Fitting a nanobody to a helix and strand edge on TusA

An exposed strand edge beside a helix poses a mixed chemical problem: its backbone groups need precisely placed hydrogen-bond partners, while the nonpolar side chains around them need cover from water. This nanobody faced such a site on the sulfurtransferase TusA from Rhodobacterales. All structures and binding effects here came from computation, not measurement.

Target sequence: MITKLDTKGLLCPLPVLKARKTLSKLAQGDILHVYATDPAAIVDMPHYCAESGHILLDIEEQSDGVTLYKIEKN

Starting nanobody: ELQLVESGGGLVQAGGSLTVSCAASGFTLRYNDMHWSRQAPGKERELVATISFLGDADYADTVKGRFTISRDNAKNTLYLQMNSLKPEDTAMYYCARAAGSGSEYGYWGQGTQVTVSG

In silico complex, binder last:
Amino acid sequence: MITKLDTKGLLCPLPVLKARKTLSKLAQGDILHVYATDPAAIVDMPHYCAESGHILLDIEEQSDGVTLYKIEKN
Amino acid sequence: ELQLVESGGGLVQAGGSLTVSCAASGFTLRYNDMHWSRQAPGKERELVATISFLGDADYADTVKGRFTISRDNAKNTLYLQMNSLKPEDTAMYYCARAAGSGSEYGYWGQGTQVTVSG
Repeated sequence: MITKLDTKGLLCPLPVLKARKTLSKLAQGDILHVYATDPAAIVDMPHYCAESGHILLDIEEQSDGVTLYKIEKN
Repeated sequence: ELQLVESGGGLVQAGGSLTVSCAASGFTLRYNDMHWSRQAPGKERELVATISFLGDADYADTVKGRFTISRDNAKNTLYLQMNSLKPEDTAMYYCARAAGSGSEYGYWGQGTQVTVSG
């Protein structure tokens, strides 16, 4: 199950807070795709995943300053 | 599917060196905190070395100065270089993804046996 979460234009701490809330609703093994433009997310998302136990599967840079964070609910 | 596969273990004489490897698939290792742990027969598993996603390494006192944790992002592989080996380093060595309270994905594979004679 892949869920998409758009946080483009949002700044710290909102992308991580929205990712946390969305992940709380997902089942173990579900995948969250978070789209973000906040440059702080490149540090914030790995930190959140390390603390929460969710798996940061990959980070993909896209066009127009958008970064995609792929997170597996654990 | 996420997998961690350890390799490179073997028999080595005291004072020798050995590098063990951990190949990761299904996730990008560099974005995750990783660690090596070991378990000798009849003992609890103990943490040996950690590397944060920022590249900061830390070591157990028993191996500090002798072991080096590193990673090769192009190969998606974690390493543990072990120098000046002692018989008490004999153990099964496991790599894992580190998490606060532990992760079910942290110890996938069978480990790699390191045996130090002498």

Numbering runs sequentially along each chain, with no antibody scheme, and residues belong to the binder unless marked as the target's. In the starting model, CDR1 lay along the strand, where T28 and N32 hydrogen-bonded to the backbone of target L57 and L56. F53 in CDR2 rested on the helix, while R97 and G100 in CDR3 bonded to backbone around the helix's end.

1. With F53M, R97K, A98D and G100D introduced, predicted affinity fell sharply below that of the start. F53 had covered target P46 and H47, R97 had bonded to the backbone of target G53 and H54, and G100 to that of target A50. The mutant could not be placed reliably. Lysine may have been unable to reproduce arginine's spread of hydrogen bonds, but no mutation was isolated.

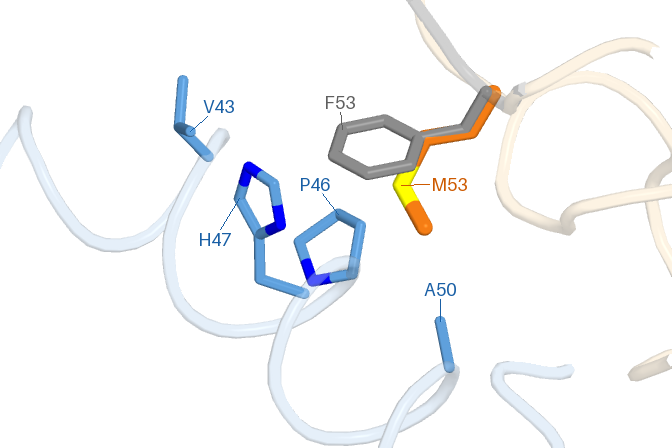
F53M laid onto the earlier pose near target V43, P46, H47 and A50, with the old side chain gray, the new one orange and target residues blue. Only one of the repeated predictions is pictured each time, with dashes for its possible hydrogen bonds; the description keeps to bonds found in a majority of the models.

2. As for Y31H, L54W and S103I, this mutant was predicted to bind far more loosely than the start. Y31 had lain against target L56, D58 and I59, L54 had only grazed target H47, and S103 had no lasting contact. No dependable binding mode emerged, perhaps because histidine was too polar for that patch or tryptophan crowded the helix.

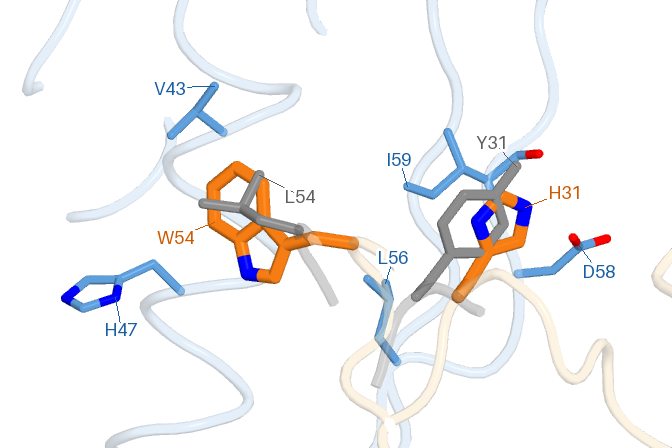
Y31H and L54W with target V43, H47, L56, D58 and I59.

3. In this model, L54D, A57T and Y105R appeared to leave the binder much worse at binding, with its position uncertain. L54 and Y105 had merely brushed target H47 and N74, respectively, and A57 had no steady partner. Two new charges arrived at the rim, but such faint contacts did not explain the loss.

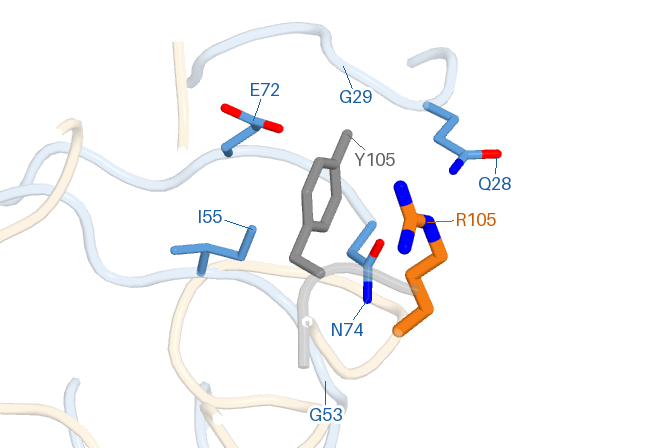
Y105R laid onto the earlier pose near target G53, I55, E72 and N74.

4. The mutant with T28K, F53W and A99K was worth a look, because it improved predicted binding. K28 kept the backbone-to-backbone bond with target L57 and traded threonine's other hydrogen bonds for a salt bridge to target D58. W53 leaned on target P46 but no longer on H47, and K99 lay against target S52 and G53, where alanine had made little contact. Charge pairing and longer reach plausibly helped. All three were carried into the running best.

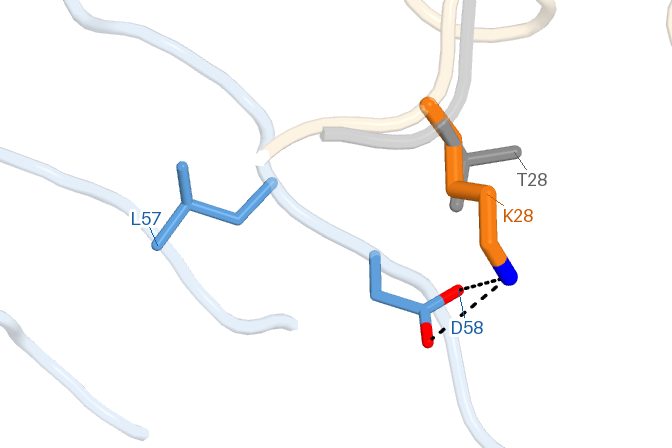
T28K beside target L57 and D58.

5. With Y31W, K99A and Y107L introduced, computed affinity held about steady. W31 kept tyrosine's partners and added target I42, while framework L2 gained target L57. However, A99 lost lysine's packing, and G100 lost its bond to target A50. Position 107 had no stable contact either way. Gains and losses may have cancelled, and the running best stayed.

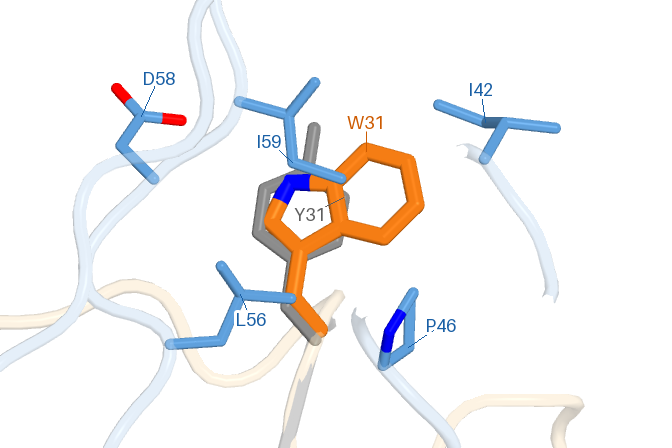
Y31W among target I42, P46, L56, D58 and I59.

6. For Y31R, N32P and D33P, the prediction was much looser binding, without a settled orientation. N32 had bonded to the backbone of target L56, and D33 had skimmed target A50. Consecutive prolines, which restrict the backbone and lack amide hydrogens, could have distorted CDR1, while arginine brought charge to a largely nonpolar patch.

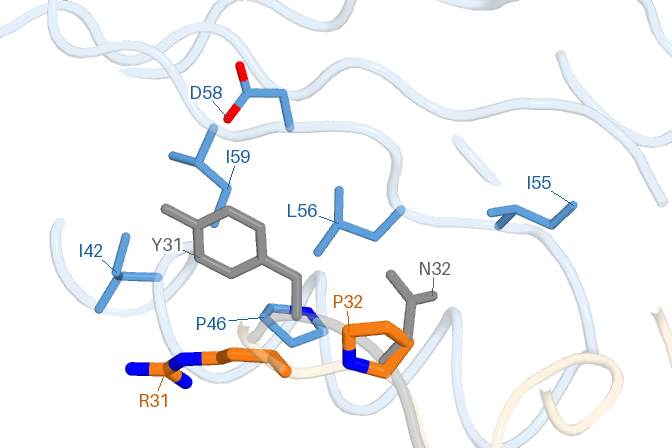
Y31R and N32P laid onto the earlier pose near target I55, L56, D58 and I59.

7. In the model, F27P, Y31F, G100A and Y105F left the binder far worse at binding. F27 had covered target I55 and L57, and Y105 had rested on target G53. No trustworthy complex formed. Losing the ring at 27, or restricting the glycine that bonded to target A50, may have mattered more than removing two hydroxyls.

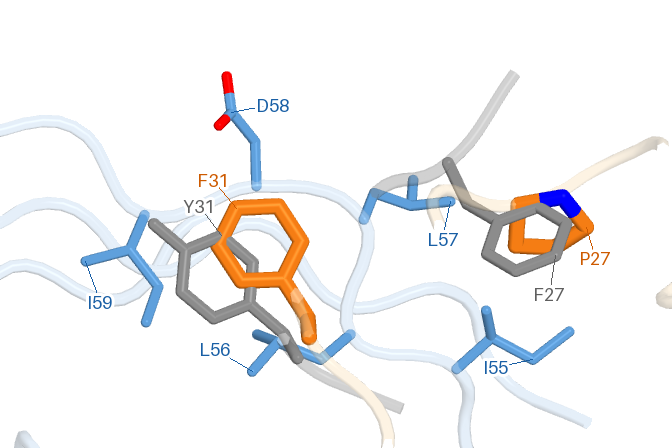
Y31F and F27P along target I55 to I59.

8. Y31F, N32L, D33G and Y107N merited a look, because together they severely impaired predicted binding. The new contacts could not be established. Leucine has no polar side chain to offer the backbone of target L56, N32's former partner, and a neighbouring glycine may have loosened CDR1.

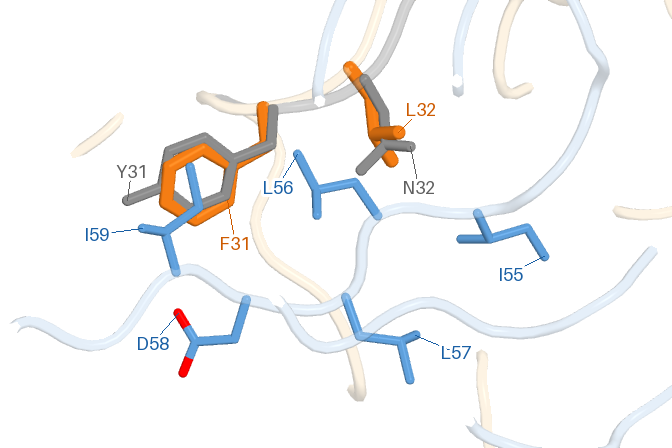
Y31F and N32L along target I55 to I59.

9. With K28L, R97Y and Y107V introduced, modelled affinity fell steeply, and the nanobody found no clear seat. K28 had paired with target D58, and R97 had bonded to the backbone of target G53 and H54, whereas Y107 had no regular partner. Removing two engaged, positively charged side chains was a plausible cause.

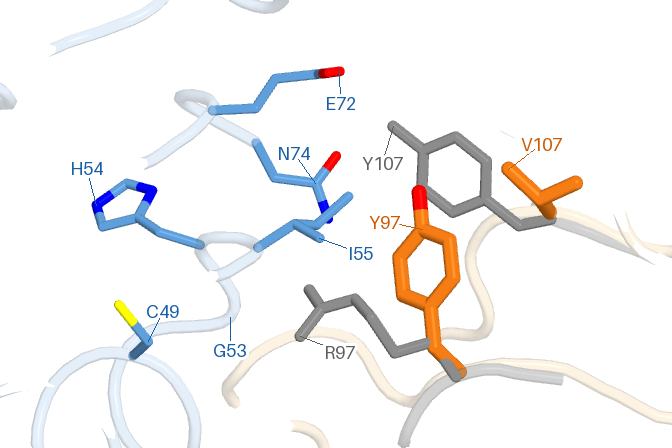
R97Y and Y107V near target G53, H54, I55 and E72.

10. Regarding D33N, S52T, A98L and Y105G, the mutant was predicted to bind far more tightly. N33 still only grazed target A50, T52 and L98 made no steady contact, and G105 gave up tyrosine's contact with target G53. The gains lay elsewhere: R97 switched a hydrogen bond from the backbone of target G53 to that of target C49, and Y107 bonded to target E72. This suggested that CDR3 had resettled. All four mutations joined the running best.

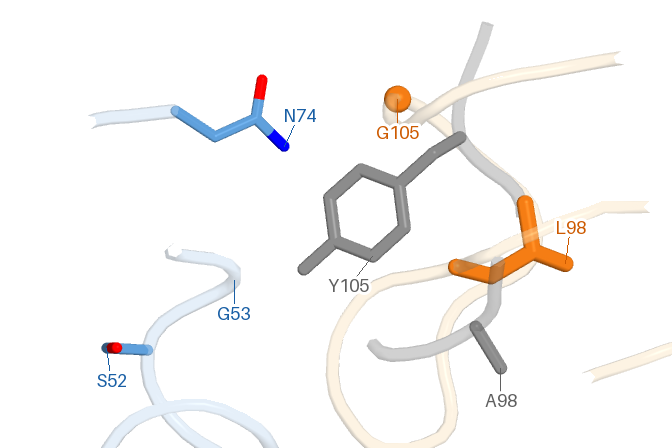
Y105G and A98L near target S52, G53 and N74.

11. In this model, R97Y, G100A and Y107H appeared to make binding much worse. Y97 still bonded to the backbone of target C49 and H54, and even added target G53. But A100 touched target E51 instead of bonding to A50, H107 lost the bond to target E72, and K99 slipped off target S52. Extra contacts at one position evidently did not ensure a better interface.

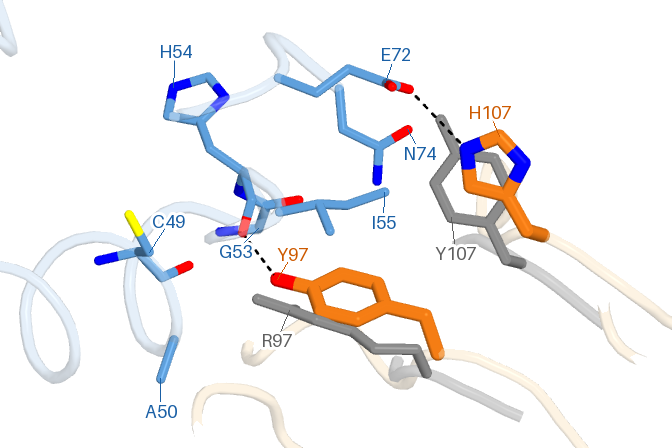
R97Y and Y107H with target C49, G53, H54, I55 and E72.

12. F27I, K28Y and R97K deserved a look, because they greatly weakened computed binding. No convincing placement remained. The set removed the ring over target I55 and L57, the charge facing target D58, and the guanidinium group that probably bridged target C49 and H54. Keeping a positive charge at 97 did not rescue it.

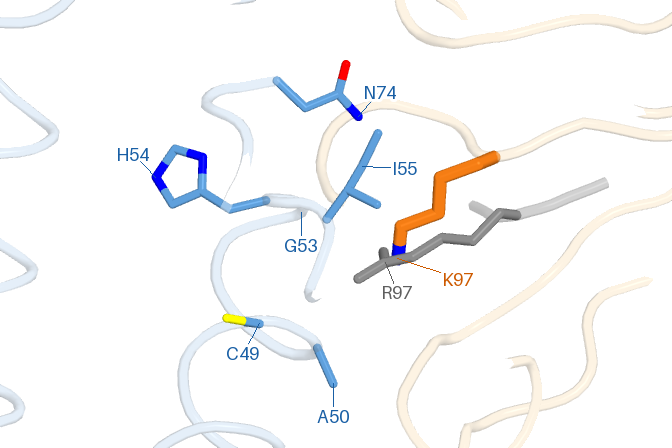
R97K near target C49, G53, H54 and I55.

13. With Y31F, K99T, G106L and Y107W introduced, expected affinity dropped a long way. F31 retained tyrosine's partners, which pointed toward CDR3. There, T99 lost target S52, L106 made no lasting contact, and R97 reverted from target C49 to G53. W107 lost the bond to target E72 and hardly reached target I55, so a larger ring seemed a poor substitute for a well-placed hydroxyl.

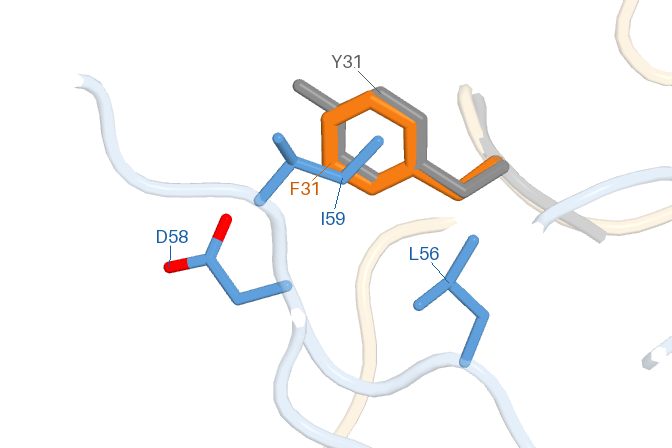
Y31F against target L56, D58 and I59.

14. As for F27I, K28R, G100Y and Y107S, the binder was predicted to hold on far more loosely, in no well-defined position. All four sites had made contact. Arginine preserved the charge near target D58, but smaller residues at 27 and 107 may have uncovered target I55, and tyrosine may not have fitted where glycine approached target A50.

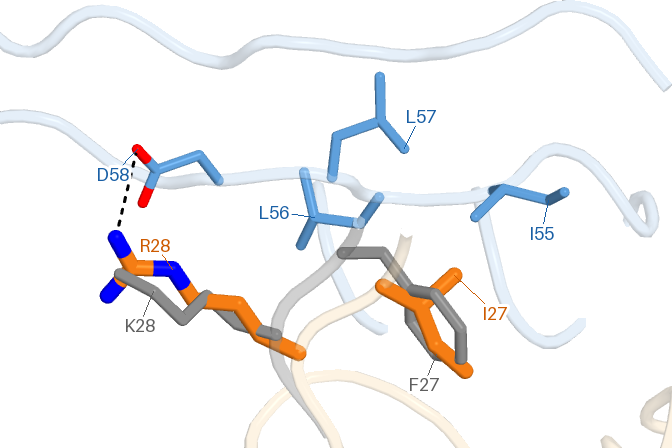
K28R and F27I beside target I55 to D58.

15. In the model, L29I, Y31L and D56S left the binder better at binding. L31 met target L56, D58 and I59 just as tyrosine had, so an aromatic ring was apparently unnecessary. Positions 29 and 56 had no steady contact before or after, leaving the gain unexplained. All three entered the running best.

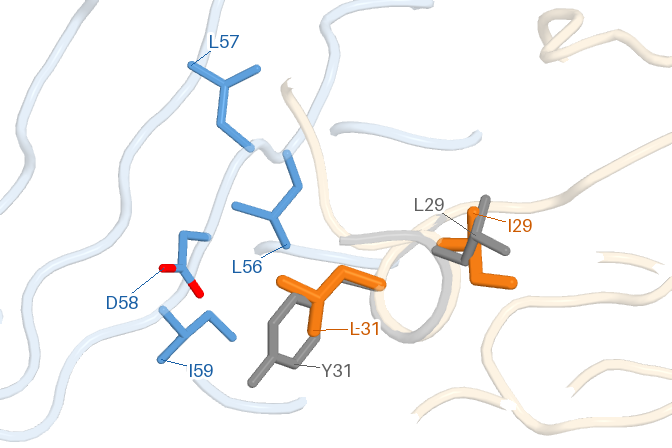
Y31L and L29I beside target L56 to I59.

16. N33Y, R97F and Y107W were worth examining, because they badly impaired predicted binding, leaving the complex unresolved. Phenylalanine's side chain could not replace R97's bonds to target C49 and H54. Tryptophan removed the hydroxyl facing target E72, and Y33 may have crowded target A50.

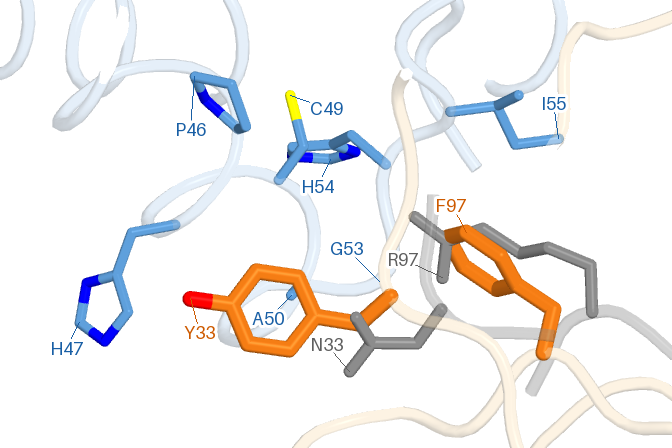
R97F and N33Y near target C49, A50, H54 and I55.

17. With K28T, L31Y and K99V introduced, predicted affinity fell. T28 regained its original hydrogen bonds to target L57 and D58, Y31 kept leucine's partners, and R97 added a bond to target G53, but V99 lost target S52. Losing two lysines or the leucine may have outweighed the added bonds. The running best was kept.

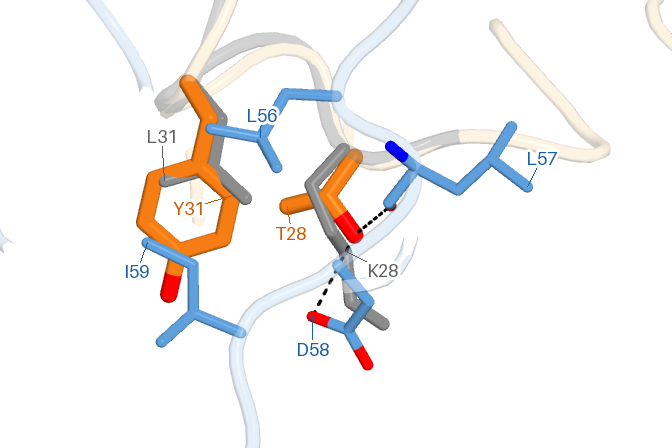
L31Y and K28T beside target L56 to I59.

The best design overall was mutant 15, carrying T28K, L29I, Y31L, D33N, S52T, F53W, D56S, A98L, A99K and Y105G. It was predicted to bind far better than the start, with moderate confidence in its modelled interface.

Final nanobody: ELQLVESGGGLVQAGGSLTVSCAASGFKIRLNNMHWSRQAPGKERELVATITWLGSADYADTVKGRFTISRDNAKNTLYLQMNSLKPEDTAMYYCARLKGSGSEGGYWGQGTQVTVSG

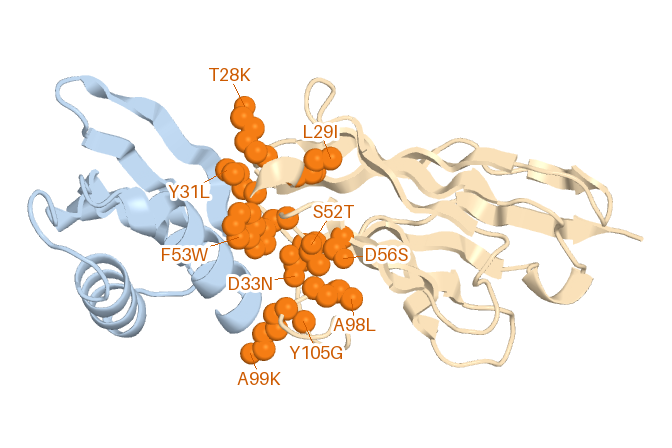
The final complex, with the target pale blue, the binder pale orange and side chains that differ from the start as orange spheres.

Because mutations always came in groups, the preferences at single positions remained inferences. Along the strand, the predictions favored backbone pairing from position 28 to target L57, asparagine at 32 bonding to target L56, and nonpolar cover from L2, F27 and L31. Lysine at 28 suited the neighbourhood of target D58, although its salt bridge was absent from the final model. On the helix, they favored an aromatic residue at 53, with tryptophan covering target V43 and P46.

In CDR3, they favored arginine at 97 for the backbone of target C49 and H54, a long side chain at 99 against target S52 and G53, glycine at 100 beside target A50, and tyrosine at 107 for target I55 and E72. Every mutant that replaced F27, N32, R97 or G100 was predicted to bind far worse, as was every one that replaced Y107 once it had engaged target E72. Those replacements, along with prolines in CDR1, were the changes the predictions most consistently argued against.